Minibinder design against a DUF1499 domain-containing protein

The chemical problem at this site is how to hold a surface made mostly of loops and rich in aromatic side chains. A binder has to fit against broad, largely nonpolar rings while accommodating the polar groups among them, which are costly to bury without a hydrogen-bond partner. The target is a DUF1499 domain-containing protein from Gammaproteobacteria, and the binder is a helical minibinder of 70 residues.

Target sequence: MQADSDELPCPESPNCVSSLVSGKQNISPLYFNDTDNSQIKERLVNTLQSWPNAEVISSNEQVVITVFTTPWLKFKDDLILIIRPDGRVDVRSSSRIGYYDFGANRRRVELLRATLTPVQ

Starting binder sequence: MNEKELREYSGYLEEAARAMAEDLEDPAAYGEFLRLMIERLLASDAKTPLDVYRVMNRAAAEFFRRKEAQ

Every structure and every effect on binding described here is computed, not measured. Each variant is made from the working design, meaning the best design so far, and is compared with it.

1. Basically, E15Q and P49K together push predicted binding upward. On helix 1, binder Glu15 forms a salt bridge with target Arg107, whereas Gln15 only brushes it. On helix 3, binder Pro49 grazes target Leu73, whereas the longer Lys49 lies against target Trp72. The new packing may outweigh the lost charge pair, but neither mutation is tested alone. Both enter the working design.

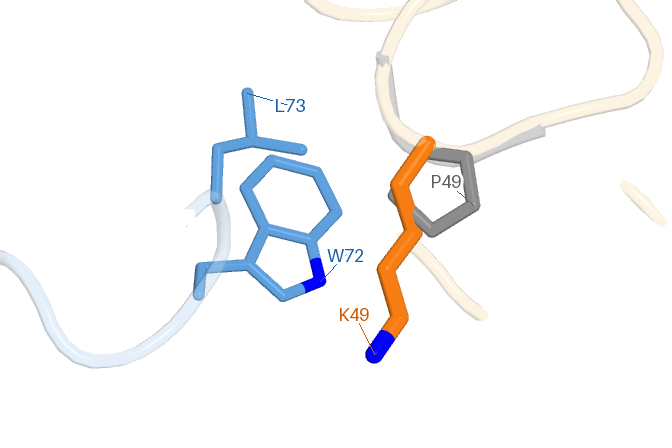
P49K beside target Trp72 and Leu73, with the old side chain in gray, the new one in orange and target residues in blue. Only one of the repeated predictions is pictured each time, with dashes for its possible hydrogen bonds; the description keeps to bonds found in a majority of the models.

2. After Y53M, the binder is predicted to hold the target far more loosely than the working design does. Binder Tyr53, on helix 3, rests against target Leu73, Phe75 and Phe102; with methionine, no reliable bound arrangement emerges. Methionine is hydrophobic too, so this patch probably calls for the breadth and rigidity of a ring. Tyr53 stays.

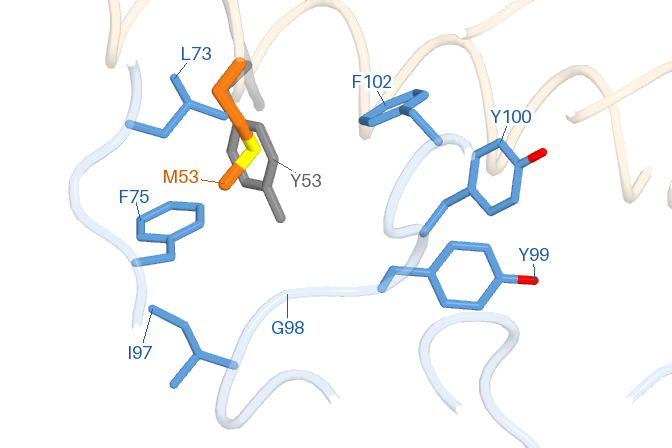
Y53M among target residues including Leu73, Phe75 and Phe102.

3. When F33M and K49R are introduced into the working design, modelled binding declines sharply. Beforehand, binder Phe33 on helix 2 touches target Phe102, and binder Lys49 touches target Trp72. The variant cannot be placed on the target with confidence. Losing an aromatic contact, gaining a bulkier charged group, or both could be responsible. Neither mutation is kept.

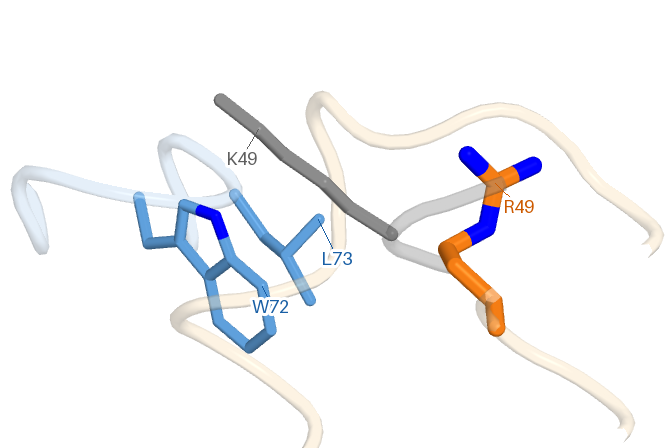
K49R near target Trp72 and Leu73, with the variant laid onto the earlier design's pose.

4. For the D23E and Y53I variant, predicted binding deteriorates severely. Binder Asp23, on helix 1, hydrogen-bonds to and leans on target Tyr100, although it lies near the like charge of target Asp101. Glutamate lengthens that side chain, while isoleucine removes the binder's ring from target Leu73, Phe75 and Phe102. The new contacts are uncertain. Variant 2 makes the lost ring a plausible cause, without clearing D23E. Both are dropped.

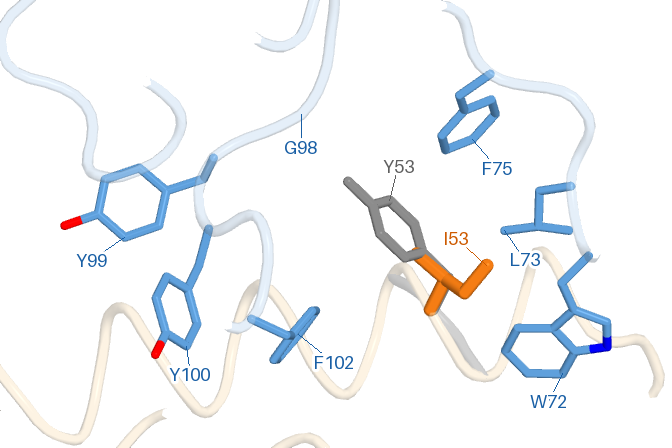
Y53I overlaid on the earlier pose, with target residues including Leu73, Phe75 and Phe102.

5. The Y12R variant is expected to bind the target more tightly than the working design. At this helix 1 position, tyrosine and arginine both lie against target Trp72. Elsewhere, binder Lys49 gains a hydrogen bond to the backbone of that tryptophan and a contact with target Leu73. Arginine can pair its positive charge with an aromatic face, which may help here, though the benefit could also come from the better-seated lysine. Y12R is carried forward.

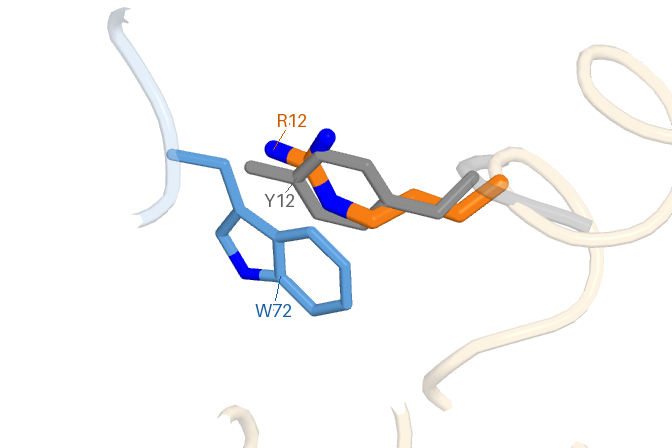
Y12R next to target Trp72.

6. Once K49L is introduced, the design becomes a much weaker binder in the prediction. Binder Lys49 contacts target Trp72 and Leu73 and hydrogen-bonds to the Trp72 backbone. A leucine side chain cannot make that bond, and the variant has no well-defined position on the target. The starting design docks with proline here, so the missing bond is probably only part of the explanation; leucine's branched shape may also fit poorly. Lys49 is retained.

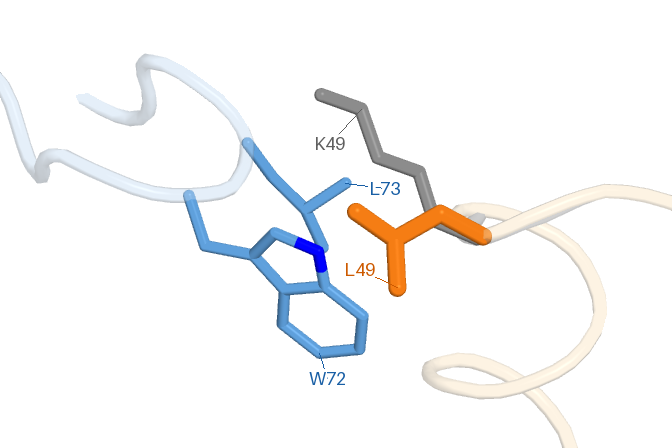
K49L superimposed on the earlier pose, beside target Trp72 and Leu73.

7. Basically, N57W pushes computed binding steeply downward. Binder Asn57, on helix 3, hydrogen-bonds to the backbone of target Tyr99 and Tyr100 and sits against Tyr99. With tryptophan, no trustworthy complex is obtained. Its large, rigid ring system probably crowds the loop and cannot reproduce the bonds of an amide. The mutation is discarded.

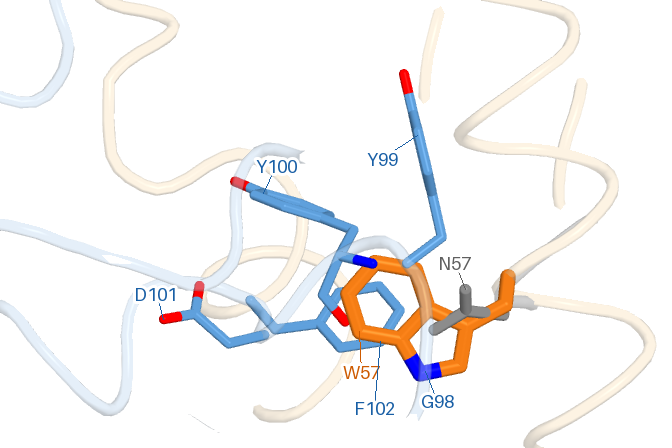
N57W laid onto the earlier pose, alongside target Gly98 through Phe102.

8. After E25Y and L50V, the binder is predicted to grip the target much more loosely. Binder Glu25 lies in a loop with no lasting target contact, and binder Leu50 on helix 3 only skims target Leu73 and Phe75. The variant's placement is unresolved, and such light contacts do not explain so large a loss. The working design takes neither mutation.

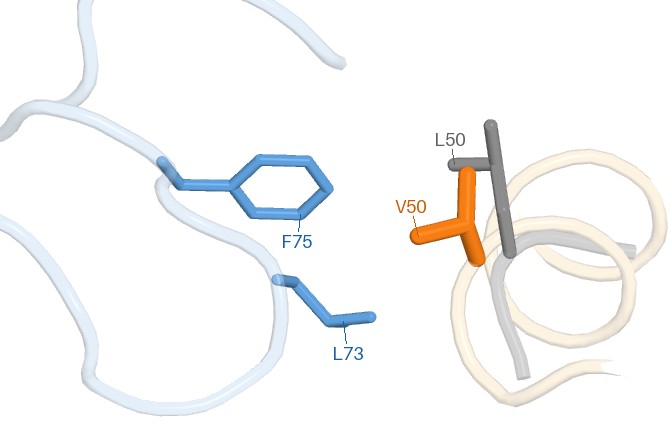
L50V near target Leu73 and Phe75.

9. When A60I is introduced, predicted binding declines. Binder Ala60, on helix 3, touches target Tyr100, and isoleucine reaches target Phe102 as well. Contacts along binder helix 1 change too: Met20 and Asp23 pick up Phe102, and Asp23 also meets target Gly103. However, binder Ala19 and Met20 lose their backbone hydrogen bonds to Tyr100, and Ala19 parts from Phe102. The extra bulk seems to buy packing at the expense of more valuable polar bonds. Ala60 stays.

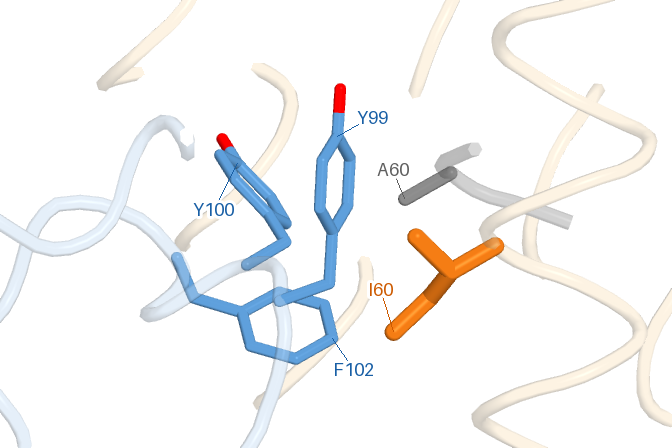
A60I with target Tyr99, Tyr100 and Phe102.

10. For the D23F variant, modelled binding deteriorates greatly. Phenylalanine removes the binder's negative charge near target Asp101, but also the side-chain hydrogen bond to target Tyr100, and no dependable docking remains. A small polar partner for the tyrosine appears to be worth more than relief from charge repulsion. Asp23 is retained.

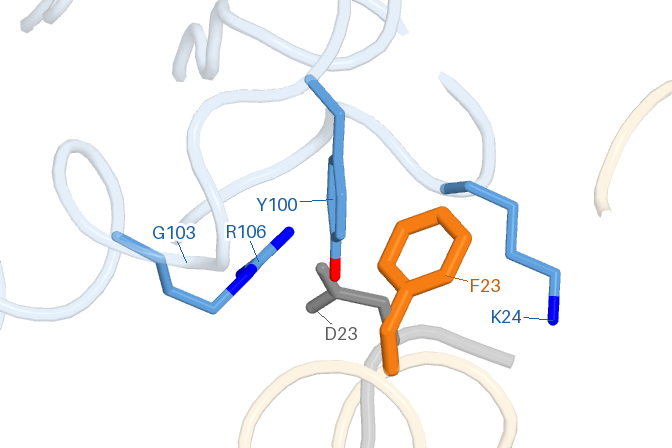
D23F overlaid on the earlier pose, with target Lys24, Tyr100, Gly103 and Arg106.

11. The N57Q variant should, by prediction, bind more tightly than the working design. Like asparagine, binder Gln57 hydrogen-bonds to the backbone of target Tyr99 and Tyr100 and rests on Tyr99. Meanwhile, binder Tyr53 loses its contact with target Phe102. The contacts alone do not explain the gain, but glutamine, unlike tryptophan, preserves the amide, and its added length may allow a more relaxed bonding geometry. N57Q joins the working design.

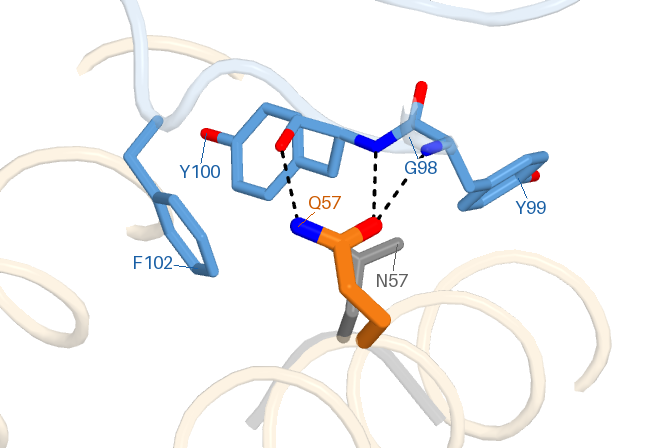
N57Q beside target Gly98, Tyr99, Tyr100 and Phe102.

12. Once A16G is introduced, the design is predicted to become a far weaker binder. Binder Ala16, on helix 1, sits against target Phe102. Glycine makes no persistent contact, and the binder shifts on the target. The lost methyl group probably matters for packing, and glycine's flexibility may also loosen the helix. Ala16 stays.

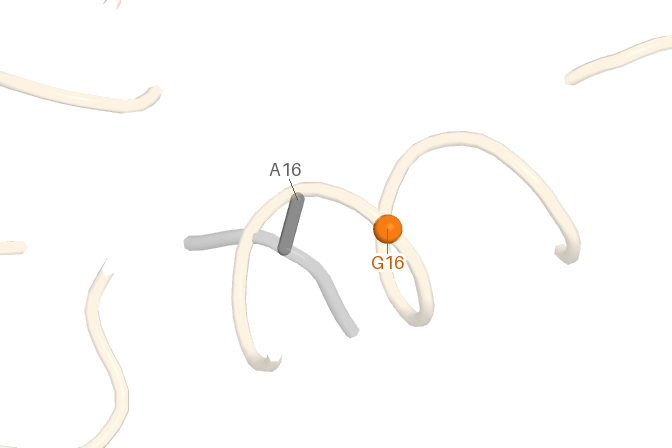
A16G with the old binder laid onto the new pose and no target residue close enough to draw.

13. Basically, D23P and K49M together push predicted binding far downward. They remove the side chains through which binder Asp23 bonds to target Tyr100 and binder Lys49 to the backbone of target Trp72. Proline may also distort helix 1. No convincing binding mode is found, and the loss cannot be divided between the two mutations. Both are dropped.

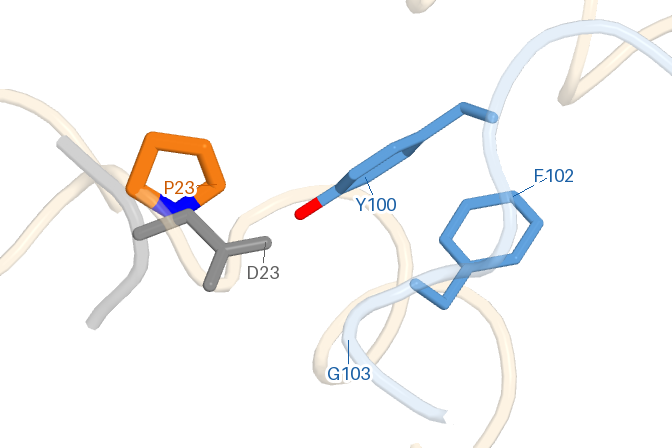
D23P superimposed on the earlier pose, near target Tyr100, Phe102 and Gly103.

14. After E22L, the binder is expected to hold on far more loosely than the working design does. Binder Glu22, on helix 1, has no consistent target contact, yet the leucine variant cannot be docked reliably. Direct contacts do not account for this. Longer-range attraction to nearby target Arg106 and Arg107 is one possible contribution of the glutamate, which is kept.

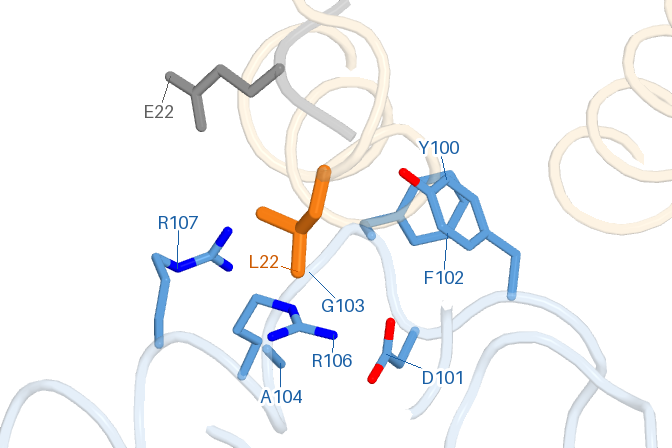
E22L laid onto the earlier pose, with target residues including Phe102, Arg106 and Arg107.

15. When S10E is introduced into the working design, computed binding declines steeply. Binder Ser10, on helix 1, does not steadily touch the target, and with glutamate the arrangement of the complex becomes uncertain. The mutation adds size and negative charge, but the contacts offer no explanation for the result. Ser10 stays.

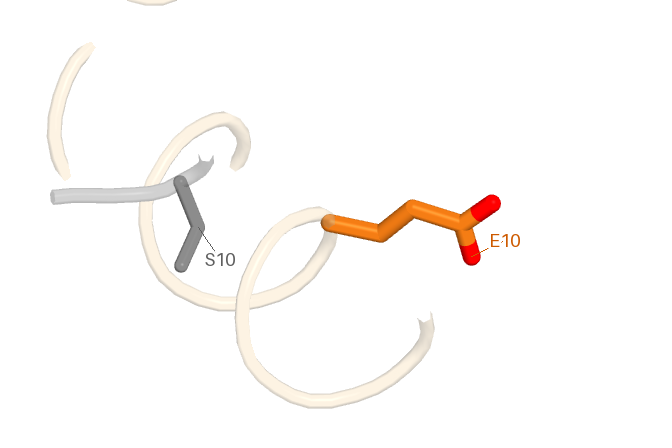
S10E overlaid on the earlier pose, with no target residue close enough to draw.

16. For the F64Y variant, predicted binding deteriorates sharply. On helix 3, either ring contacts target Pro14, Tyr99 and Tyr100. Binder Gln57 gains packing against Tyr100, while binder Lys49 loses its hydrogen bond to the backbone of target Trp72. The added hydroxyl may be costly to bury, or may nudge the helix enough to disturb its other end. Phe64 is retained.

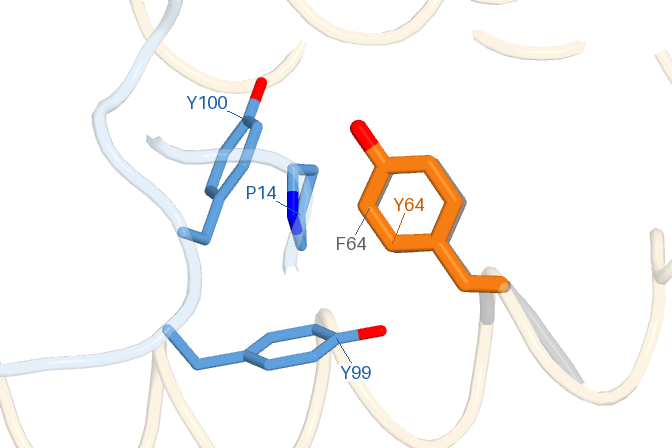
F64Y with target Pro14, Tyr99 and Tyr100.

17. The Y53D variant is expected to bind far less tightly than the working design. Binder Tyr53 spans target Leu73 and Phe75, whereas aspartate reaches only Leu73. The binder shifts, and its Lys49 loses both the backbone bond to target Trp72 and the contact with Leu73. A short, charged side chain probably suits this nonpolar patch poorly, in line with the preference for a ring suggested by variant 2. The mutation is discarded.

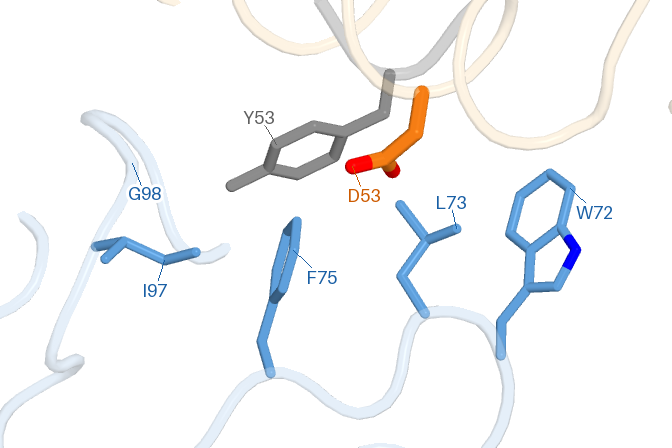
Y53D among target Trp72, Leu73, Phe75, Ile97 and Gly98.

18. Once Y9A is introduced, the modelled design becomes a much weaker binder. Binder Tyr9, on helix 1, lies against target Trp72, and trimming it to alanine leaves the bound position in doubt. A methyl group is presumably too short to replace the ring in covering the tryptophan. Tyr9 stays.

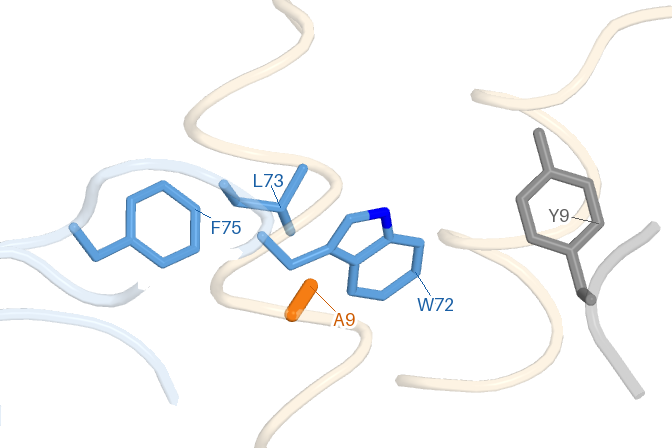
Y9A superimposed on the earlier pose, with target Trp72, Leu73 and Phe75.

The best design overall is variant 11, which carries Y12R, E15Q, P49K and N57Q. It is predicted to bind far better than the starting design, and its interface is modelled with confidence.

Final binder sequence: MNEKELREYSGRLEQAARAMAEDLEDPAAYGEFLRLMIERLLASDAKTKLDVYRVMQRAAAEFFRRKEAQ

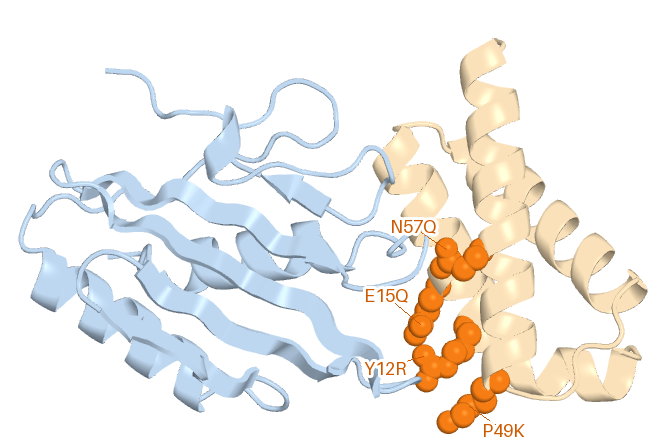
The whole final complex, with the target in pale blue, the binder in pale orange and side chains that differ from the start as orange spheres.

Around target Trp72, Leu73 and Phe75, the predictions favor aromatic rings combined with long, positively charged side chains. Binder Tyr9, Arg12 and Lys49 gather around the tryptophan, joined by Val52 and Met56, and the lysine also bonds to its backbone. Binder position 53 covers the target's leucine and phenylalanine, and tyrosine fares best of the residues tried there.

Along target Tyr99, Tyr100 and Phe102, they favor close packing with well-placed polar groups. The binder does best with an amide at position 57, preferably glutamine, for the loop backbone, and aspartate at 23 for Tyr100. Alanine suits binder positions 16 and 60, and phenylalanine suits 64. Binder Ala19, Met20, Phe33, Met56 and Ala61 complete this surface, although none is tested alone.

The changes to avoid, on these predictions, are removing the binder's rings at 9 or 53, replacing its hydrogen-bonding side chains at 23, 49 or 57 with hydrophobic ones, and introducing glycine at 16, bulk at 60 or a hydroxyl at 64. Binder Ser10 and Glu22 are also best kept, even though neither makes a steady contact with the target.